Biochemist: The target is a RelE/ParE-family toxin from Alphaproteobacteria. Its sequence is: MRLRILPAAEDDLFAIGRYIEQSNPEAAARFIASLEERCRQLAHQPHLGPARPDIAADLRFLPHRSYLIFYRIEADVVVVVRVVHGARDVAAVFREAPSAPEPP
The starting binder, an antibody Fv with each chain numbered sequentially, is: VH: QVQLQQSGADLVRPGASVKLSCTASGFTFTMSNMHWVKQRPEQGLEWIGRIFPSSGDTKYAPKFQDKATLTADTSSNTAYLQLSSLTSEDTAVYYCGRGSSGSSWGQGTTLTVSS VL: DIVMTQSQKLMSTSVGDRVSITCKASQIVDNFLAWYQQKPGQSPKPLIYLASNRHTGVPDRFTGSGSGTDFTLTINNVQSDDLADYFCLQRLSDRVTFGAGTKLELK

This is the structural model for those sequences.
């Protein structure tokens, strides 16, 4: 399947990288690369992550270390919608803004 | 260290085509949306489109749908913007940028379309 | 398209002043807004991402605020080096749209 990363998830990855890099720049680079590879794995195994229909329809997640990769399967595309720390209130993250990239 | 190196200034005739390049380093090129932006002094910044290099998935602004073609070569970490049927309205500085909102842009490529 | 409006095209100020540059989106963009600085002959430089976070190396006299549709870039203690164009952009979706920019000049 094809892989797509939404702007919000790109910004999540950027912020995660900056956070880790404050203490260890090489660890930040390795960690971001591992997250990106995990996202690439989803293109090969789209149903790897459990569904969370209680948060949003068609939403799935995949754990990676202390982070959660949230994604959807849209036709032949795996769409990564957010990457968030597992301690965050994930329902709140999704209640305020649908992850769908849509202009009304 | 994130770097986006764009091709040099180009002077072309109306009706021709041109292919501008943007070579990336310091990040995972295949996993980053690559955006292209047009800047003219009186028209401001205009988003042309973006490409996701690993899949080749593209999206274009409507006014550039028939003008621009975005491609990427993952083996050389290079994104390309091809502009066709050039007119004087295509004279501008063109920037490439990594998709995250905190990323720097390339240095820009000045395209001049002149008879 | 989400229209980004910067109502002030030109702002004149003095060194040491506080300047506020506004940006309004035609629809809710939550915090998916960035601010960029551009000096003549240079590429745009990132200042603020996700509405309020400063990019690496940006002085703390630059502050982003707002959410939803109304956003503000505040420059405290303006320096001569801050003479530039400032523009917002939204990234709620794949499609990026830009404000027309606000030019900051010294009186």
């Amino acid at each position: 399947m094809r892989l797509r990363i939404l702007p919000a998830a790109e910004d999540d990855l950027f912020a995660i990288g900056r956070y880790i890099e404050q203490s260890n720049p090489e660890a930040a680079a390795r960690f971001i690369a591992s997250l990106e590879e995990r996202c690439r794995q989803l293109a090969h195994q789209p149903h790897l992550g459990p569904a969370r229909p209680d948060i949003a329809a068609d939403l799935r997640f995949l754990p990676h270390r202390s982070y959660l990769i949230f994604y959807r399967i849209e036709a032949d595309v795996v769409v990564v919608v957010r990457v968030v720390h597992g301690a965050r209130d994930v329902a709140a993250v999704f209640r305020e803004a649908p992850s769908a990239p849509e202009p009304p | 260290q994130v770097q986006l190196q764009q091709s040099g200034a180009d002077l072309v005739r109306p009706g021709a085509s041109v292919k501008l390049s943007c070579t990336a380093s310091g990040f995972t090129f295949t996993m980053s949306n690559m955006h292209w932006v047009k800047q003219r002094p009186e028209q401001g910044l205009e988003w042309i489109g973006r490409i996701f290099p690993s899949s080749g998935d593209t999206k274009y602004a409507p006014k550039f749908q028939d003008k621009a073609t975005l491609t990427a070569d993952t083996s050389s970490n290079t994104a390309y913007l091809q502009l066709s049927s050039l007119t004087s309205e295509d004279t501008a500085v063109y920037y490439c940028g990594r998709g995250s909102s905190g990323s720097s842009w390339g240095q820009g490529t000045t395209l001049t379309v002149s008879s | 398209d989400i229209v980004m409006t910067q109502s002030q095209k030109l702002m004149s100020t003095s060194v040491g002043d506080r300047v506020s540059i506004t940006c309004k989106a035609s629809q809710i963009v939550d915090n998916f807004l960035a601010w960029y600085q551009q000096k003549p002959g240079q590429s745009p430089k990132p200042l603020i991402y996700l509405a309020s976070n400063r990019h690496t190396g940006v002085p703390d006299r630059f502050t982003g605020s707002g959410s939803g549709t109304d956003f503000t870039l505040t420059i405290n203690n303006v320096q001569s080096d801050d003479l530039a164009d400032y523009f917002c952009l939204q990234r709620l979706s794949d499609r990026v749209t830009f404000g027309a920019g606000t030019k900051l000049e010294l009186k």
Every structure and outcome discussed here is a computer model's view of the interface, not a laboratory measurement. In the first trial, the substitutions are heavy-chain T30W in CDR-H1, heavy-chain G102M in CDR-H3 and light-chain S93L in CDR-L3. Does T30->W + G102->M + S93->L strengthen how the binder holds onto the target?

Structural biologist: No, binding is predicted to get weaker, so the start remains the running best. T30 has no lasting contact with the toxin, while G102 lies near target F14 and S93 near target P7 and E102, both only lightly. The model doesn't place the three larger side chains reliably. Perhaps there is little room for added bulk, but the trial can't say which substitution does the harm.

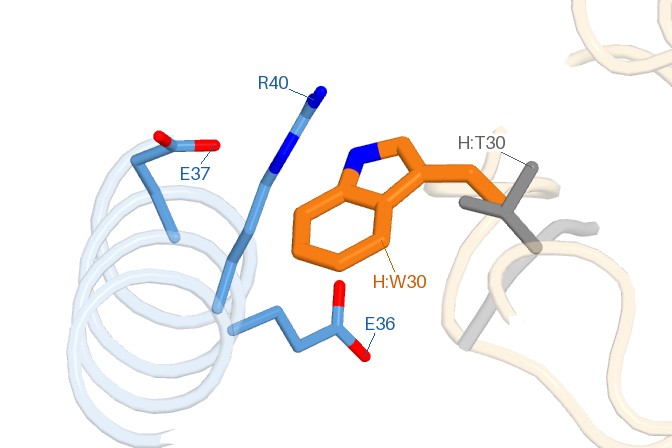
Close-up of heavy-chain T30->W, with the old side chain in gray, the new one in orange and target residues E36, E37 and R40 in blue. Each close-up shows one of several predicted models, with close polar atoms joined by dashes; the text goes by what most predictions agree on, which may be fewer bonds.

Biochemist: Next come heavy-chain N33->L in CDR-H1 and light-chain D94->E in CDR-L3. Tell me whether the N33->L + D94->E variant gains or loses affinity for the target.

Structural biologist: It loses affinity, by prediction, and the start stands. The N33 side chain hydrogen-bonds to the backbone of target I5 and to target E10, and N33's own backbone also bonds to E10. Leucine's side chain can't form hydrogen bonds, which probably costs something here. D94 makes a salt bridge with target R4; glutamate keeps the charge but is longer, and its share of the loss is unknown.

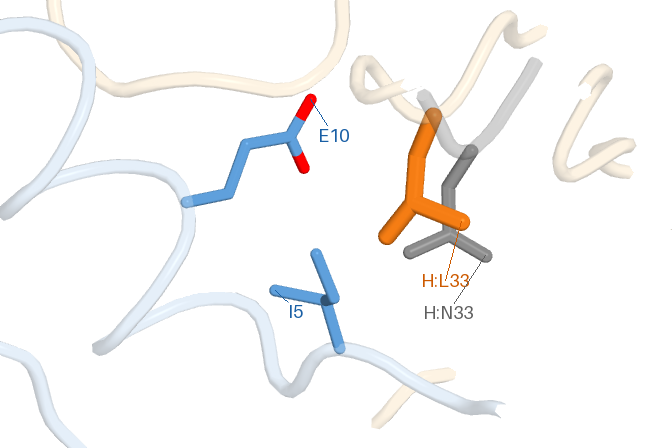
Close-up of heavy-chain N33->L with target residues I5 and E10.

Biochemist: Now heavy-chain F52->K in CDR-H2 with light-chain Y49->F in the framework. Is binding gained or reduced with F52->K + Y49->F?

Structural biologist: Reduced, the model expects, and neither substitution is kept. F52 packs against target L3, R4 and I5, and Y49 against target F14. Lysine swaps an aromatic ring for a positive charge close to R4, a likely source of repulsion. Y49->F keeps the ring and loses only the hydroxyl, but the pair is tested together, so its effect stays open.

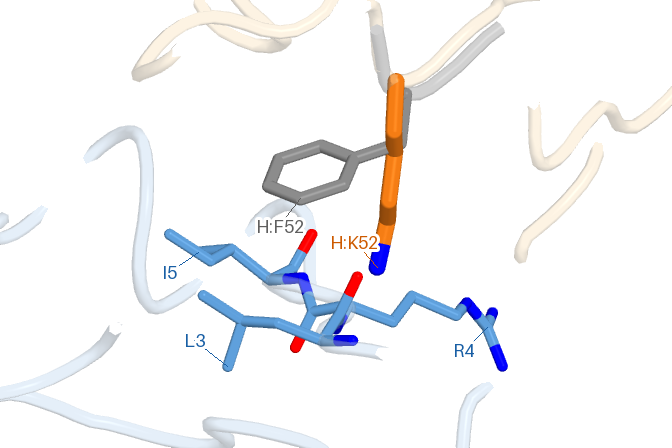
Close-up of heavy-chain F52->K, laid onto the earlier design's pose, with target residues L3, R4 and I5.

Biochemist: I'm tempted to drop heavy-chain N33->E + light-chain D94->Q from the panel. Would that mean missing a better binder?

Structural biologist: No, drop it; binding is predicted to decline, and the start is still the running best. At heavy-chain position 33, glutamate brings a negative charge towards target E10, where asparagine is neutral and hydrogen-bonds. At light-chain position 94, glutamine gives up the charge that pairs with target R4. Either change could plausibly hurt, and nothing here separates them.

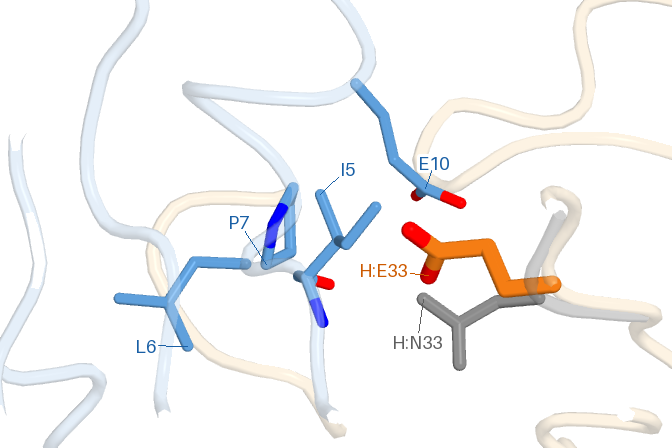
Close-up of heavy-chain N33->E, laid onto the earlier design's pose, with target residues I5, L6, P7 and E10.

Biochemist: Characterise the binding outcome of heavy-chain S100->T in CDR-H3 with light-chain R91->Q in CDR-L3.

Structural biologist: Impaired binding, as computed, so both residues revert. R91 sits against target P7 and forms salt bridges with target E10 and D11. Glutamine is polar but uncharged, so those salt bridges can't survive, which is the likelier problem. S100 touches target F14, and threonine is a modest enlargement whose own effect isn't isolated.

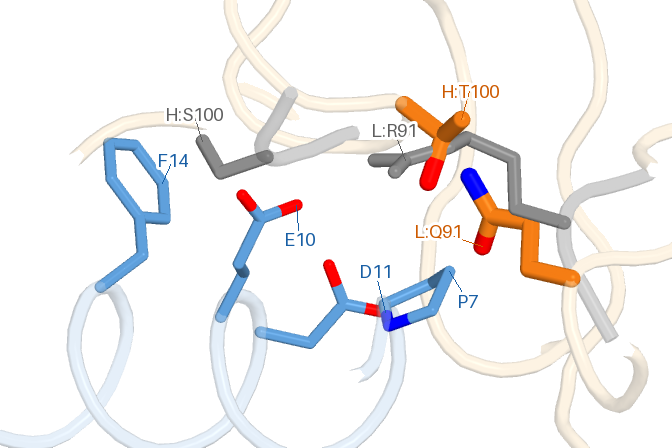
Close-up of light-chain R91->Q and heavy-chain S100->T with target residues P7, E10, D11 and F14.

Biochemist: Heavy-chain N33->L returns, this time with heavy-chain D57->Y in CDR-H2. Does N33->L + D57->Y strengthen how the binder holds onto the target?

Structural biologist: No, the prediction is weaker binding, and the start holds its place. D57 forms a salt bridge with target R2, and tyrosine has no charge to replace it. N33 again loses a side chain that hydrogen-bonds to target I5 and E10. Both N33->L trials decline, though each carries a second substitution.

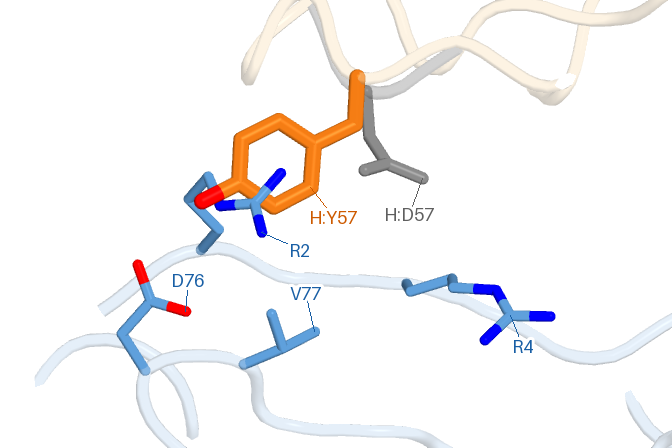
Close-up of heavy-chain D57->Y, laid onto the earlier design's pose, with target residues R2, R4, D76 and V77.

Biochemist: Three together: heavy-chain S55->E in CDR-H2, heavy-chain G102->V in CDR-H3 and light-chain H55->F in CDR-L2. Tell me whether this variant gains or loses affinity for the target.

Structural biologist: It loses affinity in the model's ranking, and the start carries on. S55 packs against target R2, so a glutamate there looks sensible on charge alone. Its modelled position isn't dependable, however, and the contacts don't explain the decline. G102 and H55 make only light contact, with target F14 and, for H55, target R18 too; either replacement may be responsible.

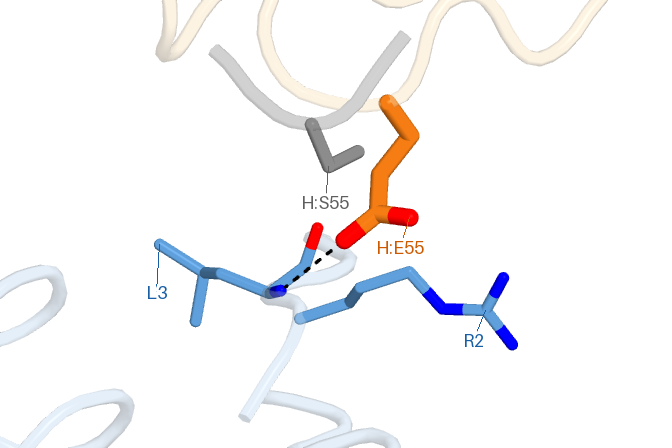
Close-up of heavy-chain S55->E with target residues R2 and L3.

Biochemist: Is binding gained or reduced with heavy-chain F52->I + light-chain Y49->W + light-chain R54->W?

Structural biologist: Reduced, according to the prediction, so none of the three is adopted. Isoleucine keeps F52 greasy but removes the aromatic ring that lies against target L3, R4 and I5. Tryptophan at Y49 is a bulkier ring facing target F14, and R54, in CDR-L2, is only loosely near target R18. Lost aromatic contact or excess bulk could each contribute.

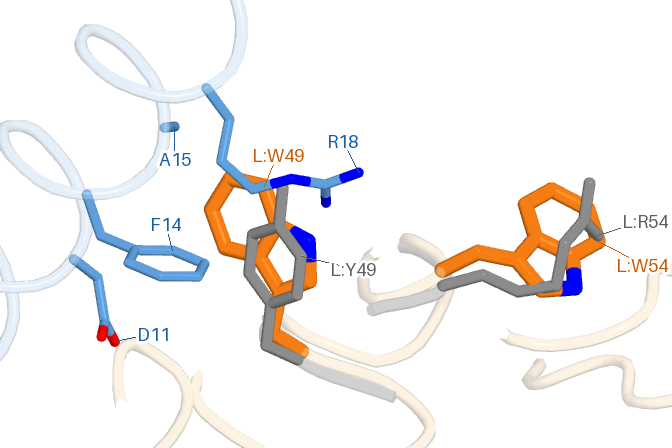
Close-up of light-chain Y49->W and R54->W, laid onto the earlier design's pose, with target residues D11, F14, A15 and R18.

Biochemist: I'm tempted to drop heavy-chain T28->S + F52->D + G99->T from the panel. Would that mean missing a better binder?

Structural biologist: No, it's predicted to bind about the same, and the start remains the running best. T28 hydrogen-bonds to target E36, and serine keeps a hydroxyl. G99 has only slight contact with target E10. F52->D sacrifices the aromatic packing, but its negative charge near target R4 may offset that loss, unlike lysine or isoleucine. That is an inference, since the new contacts aren't resolved.

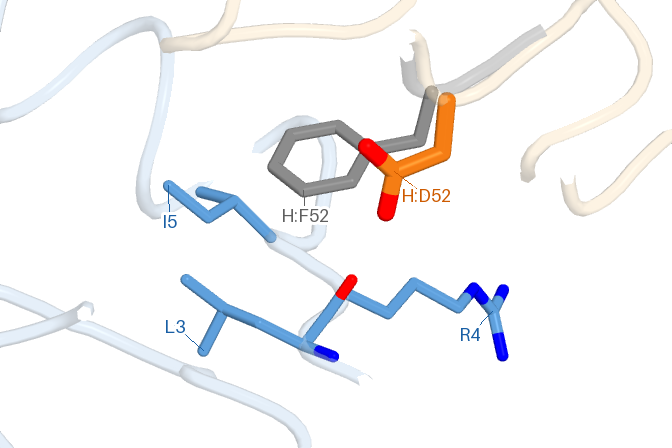
Close-up of heavy-chain F52->D, laid onto the earlier design's pose, with target residues L3, R4 and I5.

Biochemist: Characterise the binding outcome of heavy-chain S55->D in CDR-H2 with light-chain N31->Y in CDR-L1.

Structural biologist: Improved binding, by prediction, and this pair becomes the running best. D55 still packs against target R2 and adds a salt bridge to it, pairing opposite charges. Y31 hydrogen-bonds to target R82, where N31 has no stable contact. Light-chain Y49 also reaches target A15 and R18. The two substitutions share the credit, as neither is tested alone.

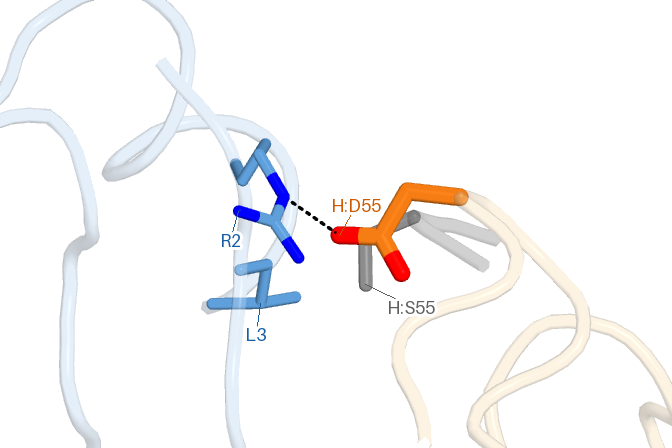
Close-up of heavy-chain S55->D with target residues R2 and L3.

Biochemist: On that new background, does light-chain Y49->D + light-chain N53->L, in the framework and CDR-L2, strengthen how the binder holds onto the target?

Structural biologist: No, binding is predicted to get much weaker, and the running best is unchanged. Y49 now packs against target F14, A15 and R18. Aspartate is small and charged, so it can't supply an aromatic surface for F14, a probable reason for the large drop. N53 has no stable contact beforehand, and leucine's contribution is unclear.

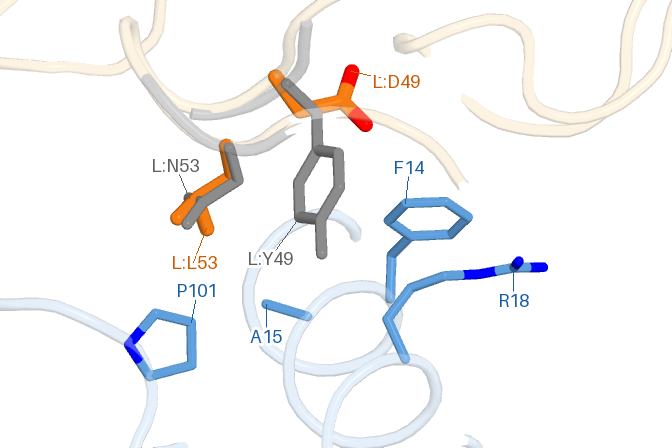
Close-up of light-chain Y49->D and N53->L, laid onto the earlier design's pose, with target residues F14, A15, R18 and P101.

Biochemist: Tell me whether the heavy-chain M31->F + light-chain D30->S + light-chain Y31->D variant gains or loses affinity for the target.

Structural biologist: It gains affinity, the model predicts, and all three substitutions carry forward. Heavy-chain M31 touches target L3 and E36; F31 keeps those and adds I5, L13 and C39, so a larger aromatic surface probably helps. Light-chain S30 hydrogen-bonds to the backbone of target E96. There are costs: D31 gives up the bond to target R82, and heavy-chain D57 loses its salt bridge with target R2. The net gain belongs to the set.

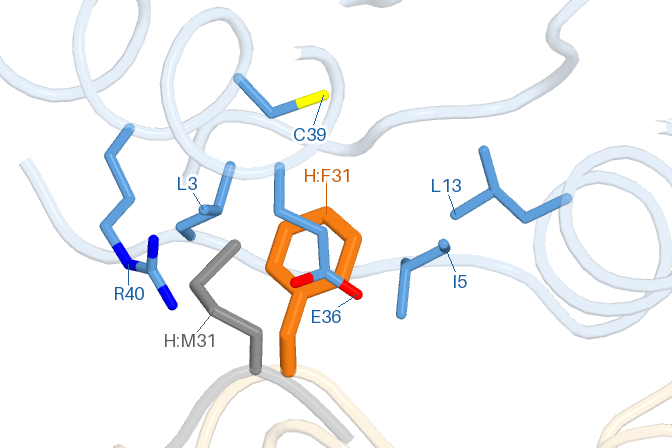
Close-up of heavy-chain M31->F with target residues L3, I5, L13, E36, C39 and R40.

Biochemist: Is binding gained or reduced with heavy-chain N33->Q + light-chain D31->Y + light-chain S93->G?

Structural biologist: Reduced, and by a wide margin in the prediction, so the running best stays. Glutamine has the same amide group as N33 but is longer, and may not fit the bonds to target I5 and E10. S93->G also removes a side chain that packs against target E102. D31 has no stable contact to lose. The blame can't be divided with certainty.

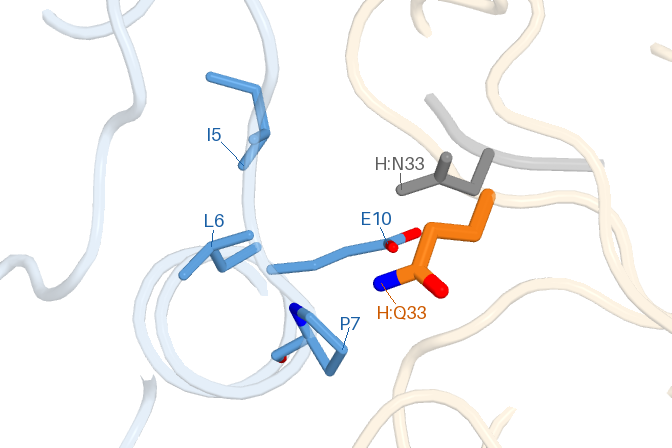
Close-up of heavy-chain N33->Q with target residues I5, L6, P7 and E10.

Biochemist: I'm tempted to drop heavy-chain D57->E + light-chain D31->Y from the panel. Would that mean missing a better binder?

Structural biologist: No, it's expected to bind about the same, and the running best isn't replaced. E57 keeps D57's packing and salt bridge with target R4, in line with its unchanged charge. Y31 gains a hydrogen bond to target R82 and packs against target A97, while heavy-chain T30 picks up a hydrogen bond to target R40. Why these extra contacts bring no predicted gain isn't clear from the model.

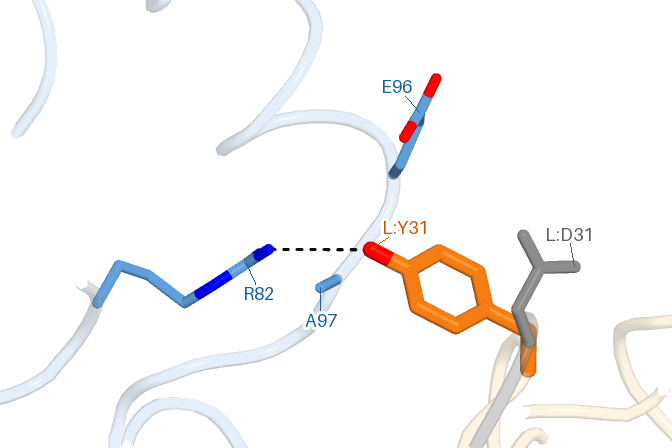
Close-up of light-chain D31->Y with target residues R82, E96 and A97.

Biochemist: Characterise the binding outcome of heavy-chain F31->R + S100->Y + S101->R, one substitution in CDR-H1 and two in CDR-H3.

Structural biologist: Severely impaired binding, by prediction, and the running best survives intact. F31 packs among target L3, I5, L13, E36 and C39, and arginine replaces that ring with a charged chain poorly suited to the nonpolar residues. S100 touches target E10 and F14, while S101 hydrogen-bonds to target D11 through both backbone and side chain. Their larger replacements may also disturb the fit.

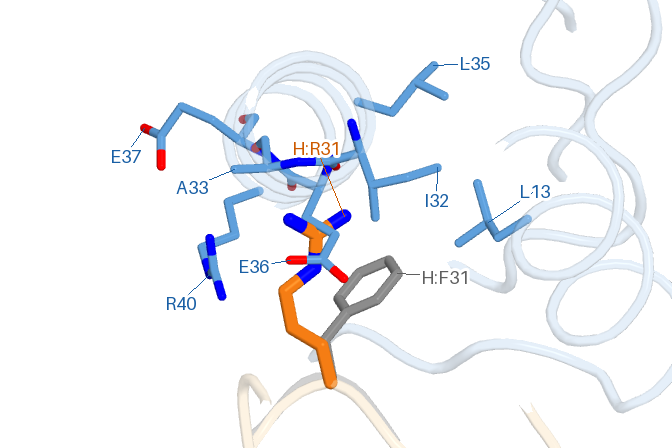
Close-up of heavy-chain F31->R, laid onto the earlier design's pose, with target residues L13, I32, A33, L35, E36, E37 and R40.

Biochemist: Does light-chain S30->D + light-chain F32->Y, both in CDR-L1, strengthen how the binder holds onto the target?

Structural biologist: Yes, it's predicted to strengthen binding, and the pair joins the running best. D30 trades S30's bond to the backbone of target E96 for a salt bridge with target R82. Y32 keeps F32's packing on target A8 and D11, extends it to D12 and R82, and hydrogen-bonds to both of those. The added hydroxyl and charge suit this polar patch, though their shares can't be separated. Elsewhere, heavy-chain T28 loses its bond to target E36, while T30 gains one to target R40.

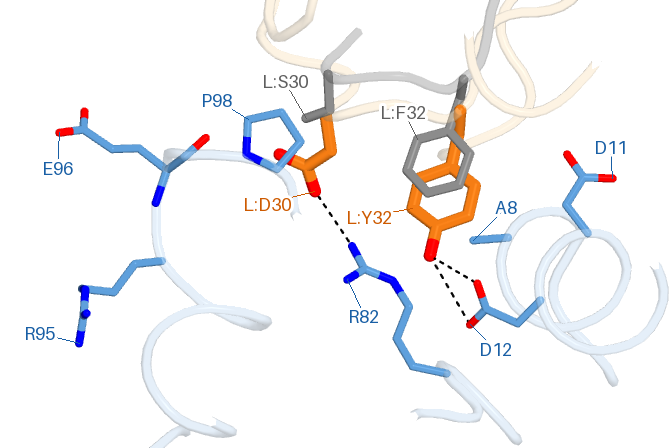
Close-up of light-chain F32->Y and S30->D with target residues A8, D11, D12, R82, R95, E96 and P98.

Biochemist: So which design finishes on top, and what separates it from the start?

Structural biologist: The last running best is the overall best, predicted to bind far better than the start. It differs by heavy-chain M31->F and S55->D and light-chain N31->D and F32->Y; light-chain position 30 is back to its original aspartate. The overall best sequence is: VH: QVQLQQSGADLVRPGASVKLSCTASGFTFTFSNMHWVKQRPEQGLEWIGRIFPSDGDTKYAPKFQDKATLTADTSSNTAYLQLSSLTSEDTAVYYCGRGSSGSSWGQGTTLTVSS VL: DIVMTQSQKLMSTSVGDRVSITCKASQIVDDYLAWYQQKPGQSPKPLIYLASNRHTGVPDRFTGSGSGTDFTLTINNVQSDDLADYFCLQRLSDRVTFGAGTKLELK

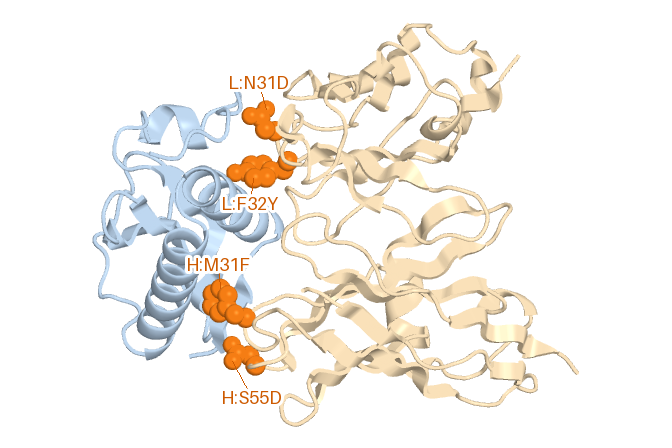
The whole final complex, with the target in pale blue, the binder in pale orange and the side chains that differ from the start as orange spheres.

Biochemist: What, then, does this target want from a binder?

Structural biologist: The predictions favor matching its charges and filling its greasy patches. Towards target R2 and R4, they favor acids at heavy-chain positions 55 and 57. Aspartate is the safer choice at 55, since the glutamate trial declines in mixed company; at 57 either acid is tolerated, while tyrosine appears in a losing pair. Towards target E10 and D11, keep light-chain R91 for its positive charge and heavy-chain N33 for its compact, hydrogen-bonding side chain. Leucine, glutamate and glutamine at 33 all appear in declining variants.

For the nonpolar contacts, an aromatic residue is favored at heavy-chain position 31, and F52 is best kept, although aspartate there comes out neutral alongside two other changes. Light-chain Y49 is worth keeping against target F14, and Y32 adds polar contacts with target D12 and R82. Light-chain positions 30 and 31 are less settled, because different residues appear there in improved designs. Avoid positive charge at heavy-chain 31 or 52, and be wary of bulk at CDR-H3 positions 100 to 102. Most of these trials combine substitutions, so single changes would be the clearest next test, and whether any of these designs truly binds remains unknown.